Target, a phage XkdN-like protein from Lactobacillaceae (possibly one domain of it): MAQVNISDFLAQNVSNEPVTEEVRFKRFKSPFIIKEITNDESDQLTKQATVRHIDKRTRQVVEQTDATKYAELLVVASVVQPNLNSAELQKSYGTMGKPVETLKKMLKFSELNELTQRVTDLVGVNNNLDEDVDTVKK

Starting design, a 65-residue minibinder: MTEAEQLINMLRNFLEQLERGEATASEAFITYQVLERLAERIPMTEEERREVERLFRKIRREMNR

The two are predicted to dock like this:
Amino acid sequence: MAQVNISDFLAQNVSNEPVTEEVRFKRFKSPFIIKEITNDESDQLTKQATVRHIDKRTRQVVEQTDATKYAELLVVASVVQPNLNSAELQKSYGTMGKPVETLKKMLKFSELNELTQRVTDLVGVNNNLDEDVDTVKK
Amino acid sequence: MTEAEQLINMLRNFLEQLERGEATASEAFITYQVLERLAERIPMTEEERREVERLFRKIRREMNR
Repeated sequence: MAQVNISDFLAQNVSNEPVTEEVRFKRFKSPFIIKEITNDESDQLTKQATVRHIDKRTRQVVEQTDATKYAELLVVASVVQPNLNSAELQKSYGTMGKPVETLKKMLKFSELNELTQRVTDLVGVNNNLDEDVDTVKK
Repeated sequence: MTEAEQLINMLRNFLEQLERGEATASEAFITYQVLERLAERIPMTEEERREVERLFRKIRREMNR
């Protein structure tokens, strides 16, 4: 039997590069590039989308996560190309300071739906498991 | 909160937004896809899975109105 080598698990020998994927739309000369979301990023997105308040009746702290805000933040956080925080890009769409709105103005409904599906496939697929060792990967 | 409880919290919030007419069609489709994919990967008890399925059915009903 092959012996497990602890060095295979050392931090310096383990890839930290996120899995990325290209998404090509006919209207754009360059592809979108999306990445997987880290556990830390996911936690931060949840916090950004969560409101805490005191329920007036029970006087208990209630947390409510705004689902549409979370979903939009997730999609925006996955997009590494184009840079949705670019002031030049945002200005061209009239959405300065608003990366979510920039993306929504940039893409047609069908394109935004396709991008979202590709982001969720990347997040929801077991990309951290080596399921297709003989398959070409990017 | 567990991941399943968080998902249920988000599904209930999304349903409320739809019932109030507070989500655009684009926002609704984006949100639905994200929550559906999360539901596929999050471990759940049988009771939690049934609740998630009930919420998705109500959400789909609202989105088709």

The site was mostly helical. The binder's first helix lay along target residues Glu63 to Tyr70, while its second crossed Ala71 and followed the target's surface from Phe109 to Gly124. All structures and binding effects here were computed, not measured. Each candidate was compared with the baseline, the best design up to that point. Replacements were always in the binder, and the residues they contacted belong to the target.

The first candidate was Q6L+I30V+Q33M. Gln6 had grazed Thr46, Ile30 had rested on Ala71, Leu112 and Thr116, and Gln33 on Thr116 and Gln117. The combination was expected to hurt. Leu6 reached Thr46 and Thr65 and Val30 kept the same partners, but Met33 lost Thr116. The binder's first helix also loosened against Gln64 and Thr68, a possible cause that no single replacement could be blamed for.

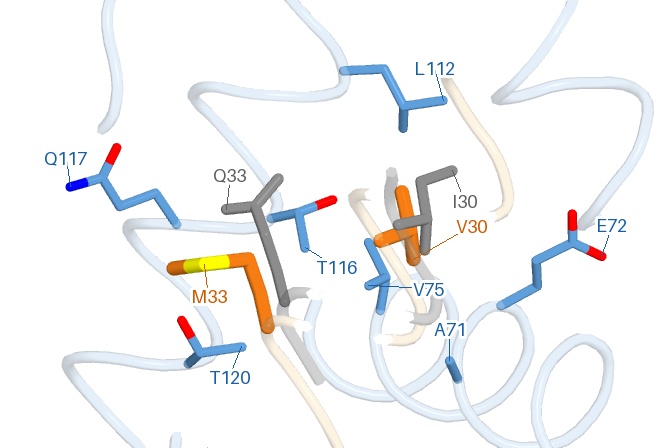
I30V and Q33M near target Ala71, Leu112, Thr116 and Gln117, with old side chains gray, new ones orange and target residues blue. In every panel, a dashed line is a polar contact in that particular model; the text counts only contacts that most of the models share.

N13M replaced an asparagine that touched Gln64 and Asp66 and hydrogen-bonded to the Ala67 backbone. It was expected to hurt badly. Methionine kept the side contacts but not that bond, and binder Asn9 lost its bond to the Thr65 backbone. Covering backbone polar groups without pairing them was probably costly.

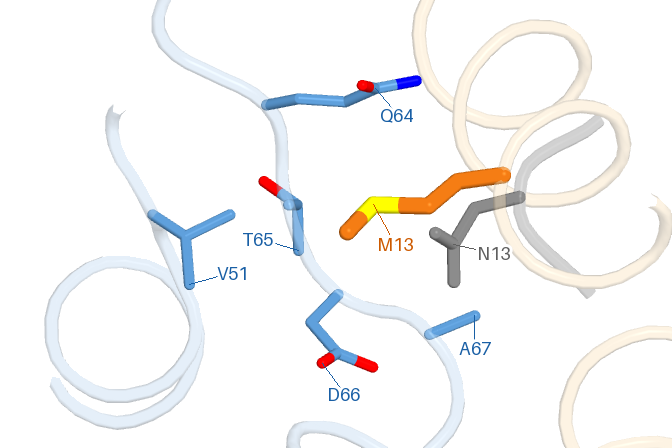
N13M beside target Gln64, Thr65, Asp66 and Ala67.

A23H changed a loop alanine that only brushed Thr68. The prediction was that it would hurt considerably. Histidine hydrogen-bonded to Thr68, but binder Phe14 and Gln17 no longer sat snugly against that residue, and Met10 left Tyr70. The ring may have crowded out better contacts.

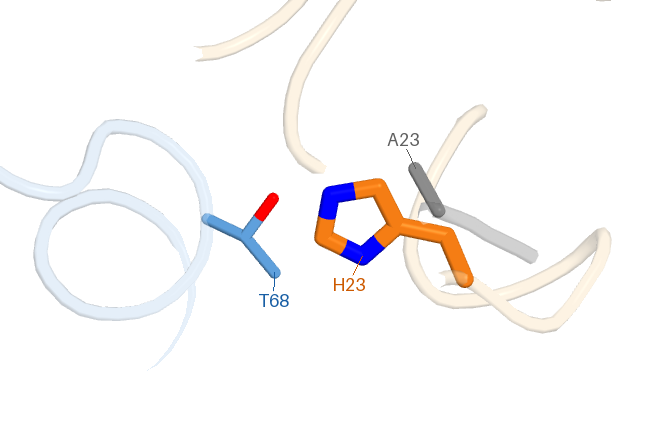
A23H beside target Thr68.

In S26L+I30F+R41M, the old Ser26 had touched Phe109, Ile30 had lain over Ala71, Leu112 and Thr116, and Arg41 had skimmed Val123 and Gly124. This set was expected to hurt severely. The binder could not be placed reliably, leaving no contacts from which to assign a cause.

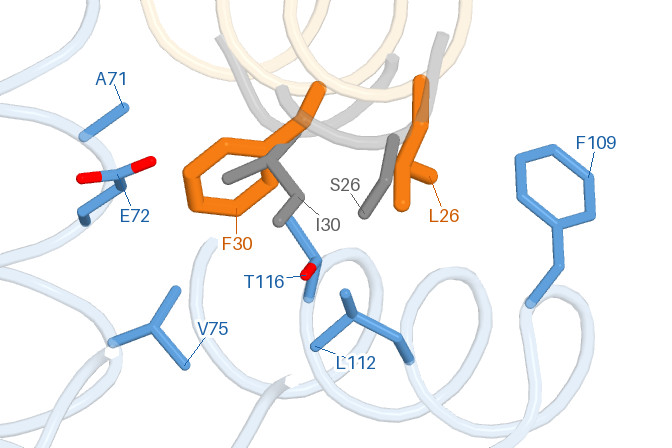
I30F and S26L with target Ala71, Phe109, Leu112 and Thr116.

N9S+A23T+I30F altered the same isoleucine, the alanine near Thr68, and Asn9, which bonded to the backbone of Glu63 and Thr65. It was expected to hurt. Ser9 made no lasting contact, and Thr23 still only grazed Thr68. Phe30 added Glu72 and Val75, but binder Val34 lost Tyr70 and Leu74. Either the missing bonds or the ring's bulk could have been responsible.

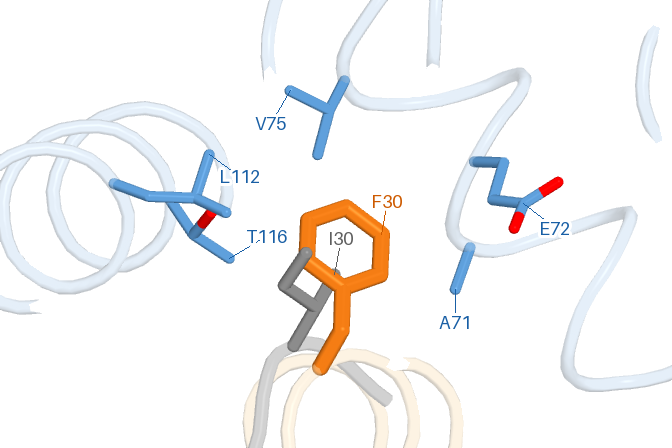
I30F among target Ala71, Glu72, Val75, Leu112 and Thr116.

E16L exchanged a glutamate that hydrogen-bonded to Gln64. This was expected to hurt binding. Leucine found no stable partner, and binder Asn13 also lost touch with Gln64, suggesting that the polar link had steadied this edge.

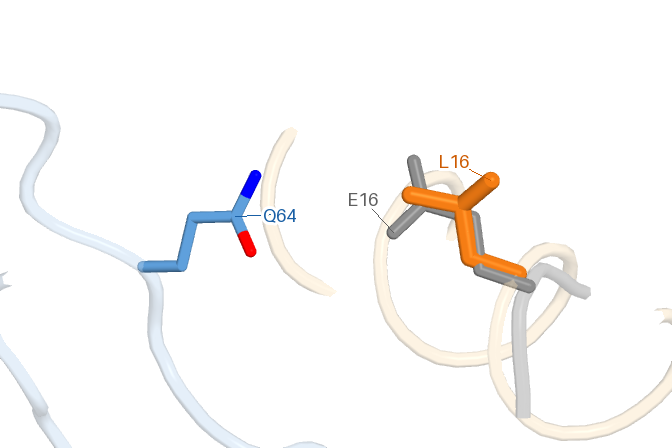
E16L beside target Gln64.

V34Y put tyrosine where valine had nestled among Tyr70, Ala71, Leu74 and Thr120. It was expected to hurt a great deal, and no trustworthy binding arrangement emerged. The hollow was probably too small for an aromatic ring.

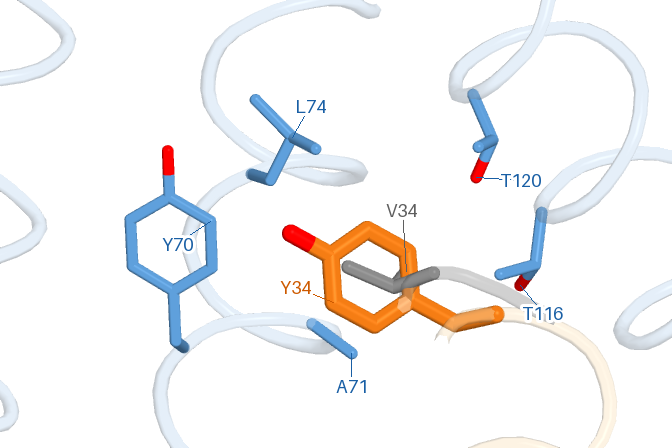
V34Y among target Tyr70, Ala71, Leu74 and Thr120.

N13K returned to the asparagine bonded to the Ala67 backbone. Lysine was expected to hurt sharply, and the complex could not be modelled with confidence. Nearby Asp66 might have offered a salt bridge, but a long cationic chain apparently could not stand in for a compact amide.

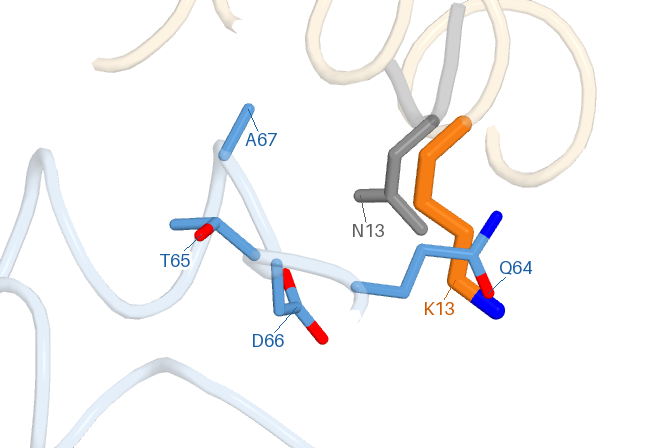
N13K near target Gln64, Asp66 and Ala67.

N13S shortened that same asparagine, which also leaned on Gln64 and Asp66. It was expected to hurt, though less than methionine or lysine. Serine made only glancing contact with Thr65 to Ala67. It probably fitted the space but was too short to make the backbone bond.

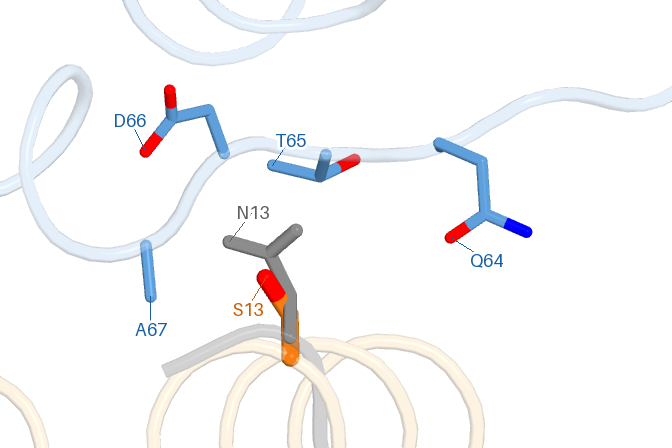
N13S near target Thr65, Asp66 and Ala67.

F29N replaced a second-helix phenylalanine lying against Phe109 and Asn113. The change was expected to help, and it entered the baseline. Asparagine hardly reached either residue, so the contacts did not explain the gain. Perhaps a small polar group suited this edge better than a large ring.

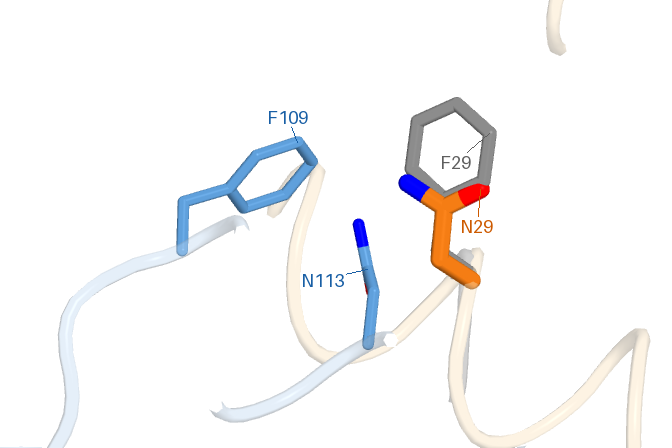
F29N beside target Phe109 and Asn113.

M10E put a carboxylate in place of the methionine resting on Thr65, Ala67 and Tyr70. It was expected to hurt greatly, and the binder's position became uncertain. Burying a charge against this uncharged patch was the likely problem.

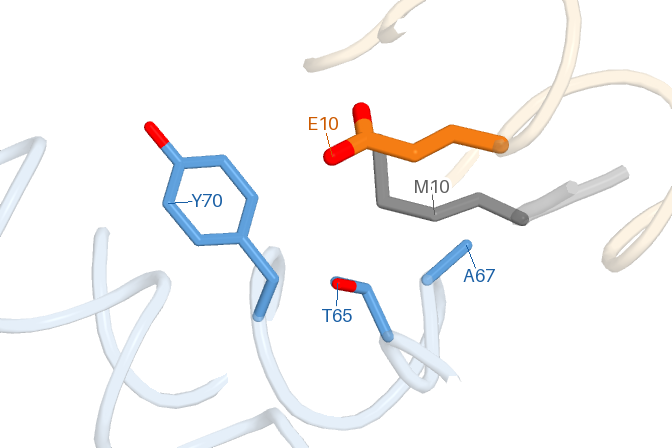
M10E near target Thr65, Ala67 and Tyr70.

T31V swapped a hydroxyl for a methyl on the threonine seated against Ala67, Thr68 and Ala71. This was expected to hurt substantially. Valine kept the same neighbors, so the contacts gave no explanation. The hydroxyl may have mattered, since it bonded to Thr68 in some other candidates.

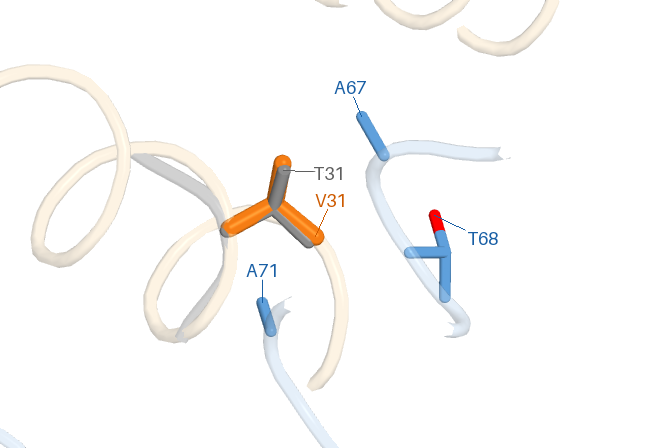
T31V against target Ala67, Thr68 and Ala71.

Next came N9Q+S26Q+E27V. Asn9 had bonded to the Thr65 backbone, and Ser26 had touched Phe109. Glu27 had formed a salt bridge with Lys104 while sitting close to the like-charged Glu72. Together the replacements were expected to help, and all three were carried forward. Gln9 kept the backbone bond and lay along Gln64 and Thr65, Gln26 spanned Lys104, Phe109 and Leu112, and Val27 met Thr68 and Glu72. Broader packing and relief of charge repulsion plausibly outweighed the lost salt bridge, though their shares could not be separated.

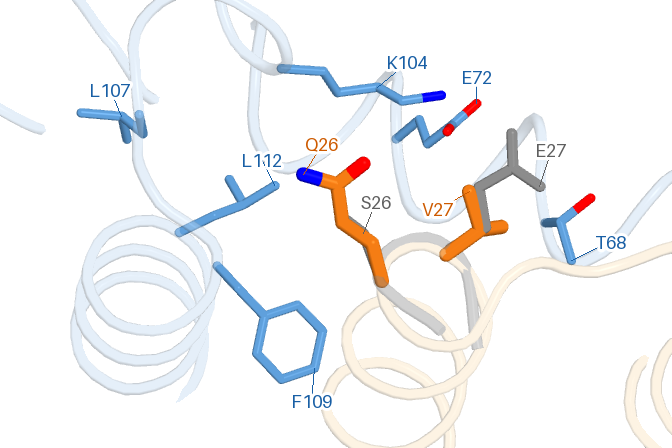
S26Q and E27V with target Thr68, Glu72, Lys104, Phe109 and Leu112.

R20N changed a first-helix arginine with no persistent target contact. It was expected to make little difference, and the baseline stood. Asparagine made no lasting contact either, consistent with a position outside the interface.

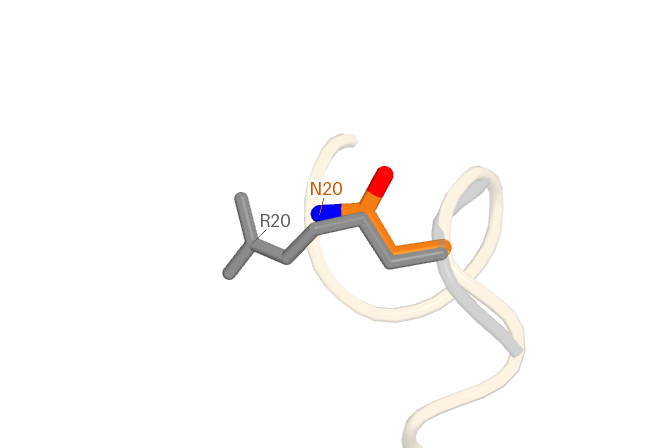
R20N, with no target residue close enough to be drawn.

In N13Q+N29L+Q33A, Asn13 had touched Asp66 and bonded to the Ala67 backbone, and Asn29 had brushed Phe109 and Asn113. Gln33 had lain on Thr116 and bonded to the Gln117 backbone. The trio was expected to hurt heavily. Gln13 kept its bond and Leu29 settled on Phe109, but Ala33 gave up the Gln117 bond. Binder Gln17 also loosened against Thr68, and Gln26 left Lys104. The truncation at 33 or the extra length at 13 could have contributed, but neither was tested alone.

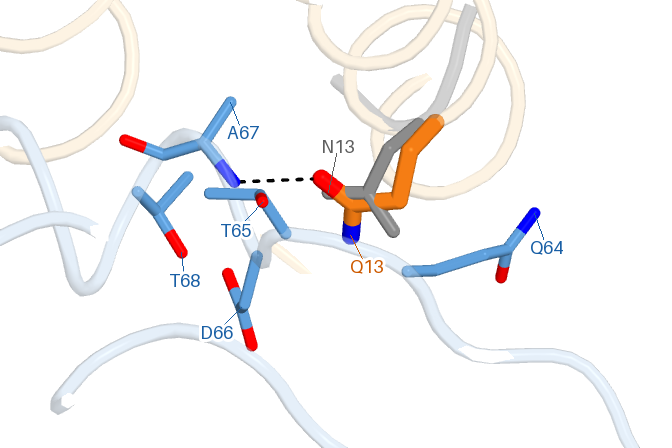
N13Q beside target Asp66, Ala67 and Thr68.

N13D+I30V+Q33M changed the same Asn13 and Gln33, along with Ile30, then resting on Ala71 and Leu112. It was expected neither to help nor to hurt, and was not kept. Asp13 retained the Ala67 backbone bond and added one to Gln64, but sat near the negative Asp66. Val30 gained Thr116, while Met33 lay across Asn113, Thr116 and Gln117 without a backbone bond. Gains and losses may have cancelled, with aspartate's asparagine-like shape preserving the fit.

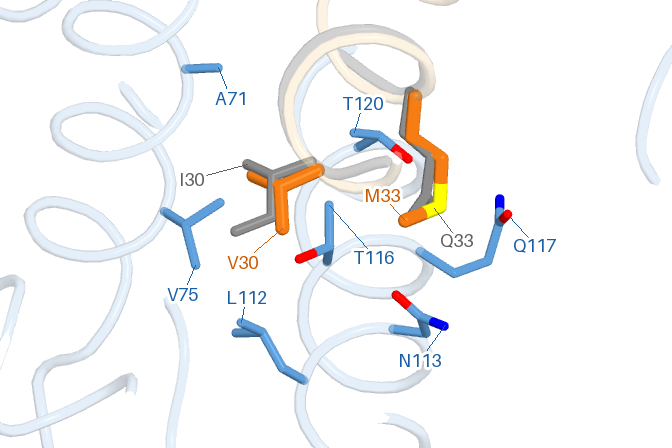
I30V and Q33M with target Ala71, Leu112, Asn113, Thr116 and Gln117.

A25E lengthened an alanine that touched Phe109. No real change in binding was expected, so alanine stayed. Glutamate touched the same ring, presumably with its charge out in solvent.

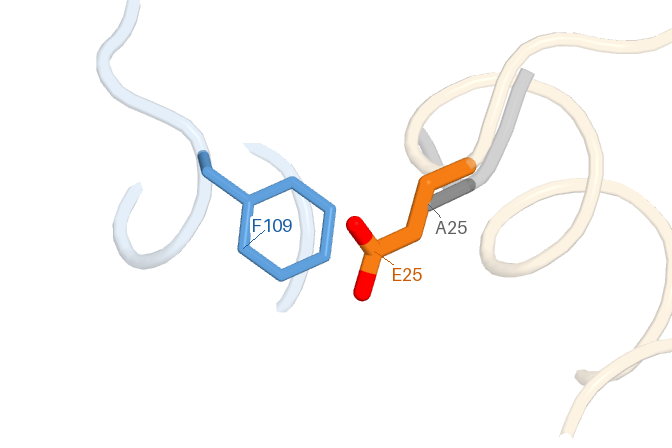
A25E beside target Phe109.

N13R+I30F+R37N replaced the asparagine bonded to the Ala67 backbone, the isoleucine on Ala71 and Leu112, and Arg37, which lay along Thr120 and Gly124 and bonded to the Thr120 backbone. It was expected to hurt markedly, and no dependable complex was obtained. Arginine at 13 echoed the lysine result, but any of the replacements could have contributed.

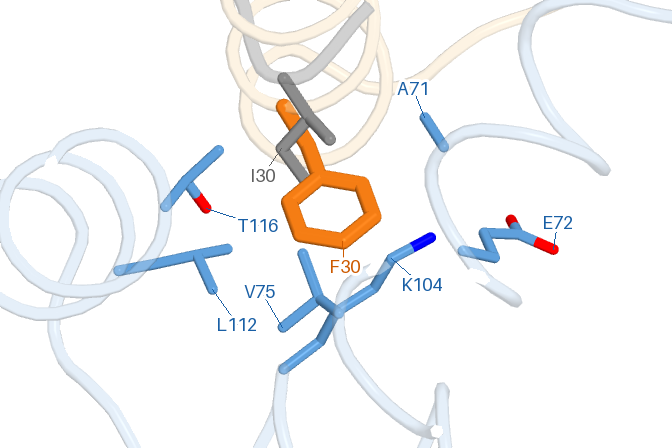
I30F near target Ala71, Val75, Leu112 and Thr116.

The best design overall carried N9Q+S26Q+E27V+F29N. It had a confidently modelled interface and was predicted to bind far better than the start.

Final design: MTEAEQLIQMLRNFLEQLERGEATAQVANITYQVLERLAERIPMTEEERREVERLFRKIRREMNR

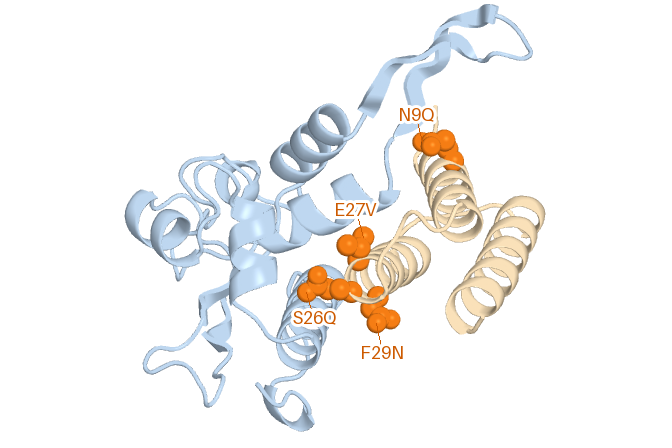
The whole final complex, with the target pale blue, the binder pale orange and side chains that differ from the start as orange spheres.

For this target, the predictions favored a polar first-helix edge around a hydrophobic Met10. Binder position 13 did best with a short side chain able to bond to the target's Ala67 backbone: asparagine, or possibly aspartate. Gln9 bonded to the Thr65 backbone, Gln17 bonded to Asp66 and Thr68, and glutamate was preferred over leucine at 16.

On the binder's second helix, the predictions favored modestly sized Ile30, Thr31 and Val34 around the target's Ala71, with threonine strongly preferred to valine at 31. Gln33 and Arg37 added backbone bonds to Gln117 and Thr120. Toward the target's Phe109, asparagine beat phenylalanine at 29, and Gln26 and Val27 were favored as a package with Gln9. Positions 20 and 25 tolerated the replacements tried.

The predictions argued against long side chains or serine at 13, an acid at 10, histidine at 23 and tyrosine at 34. Phenylalanine at 30 was also suspect, although it was only tested in combinations.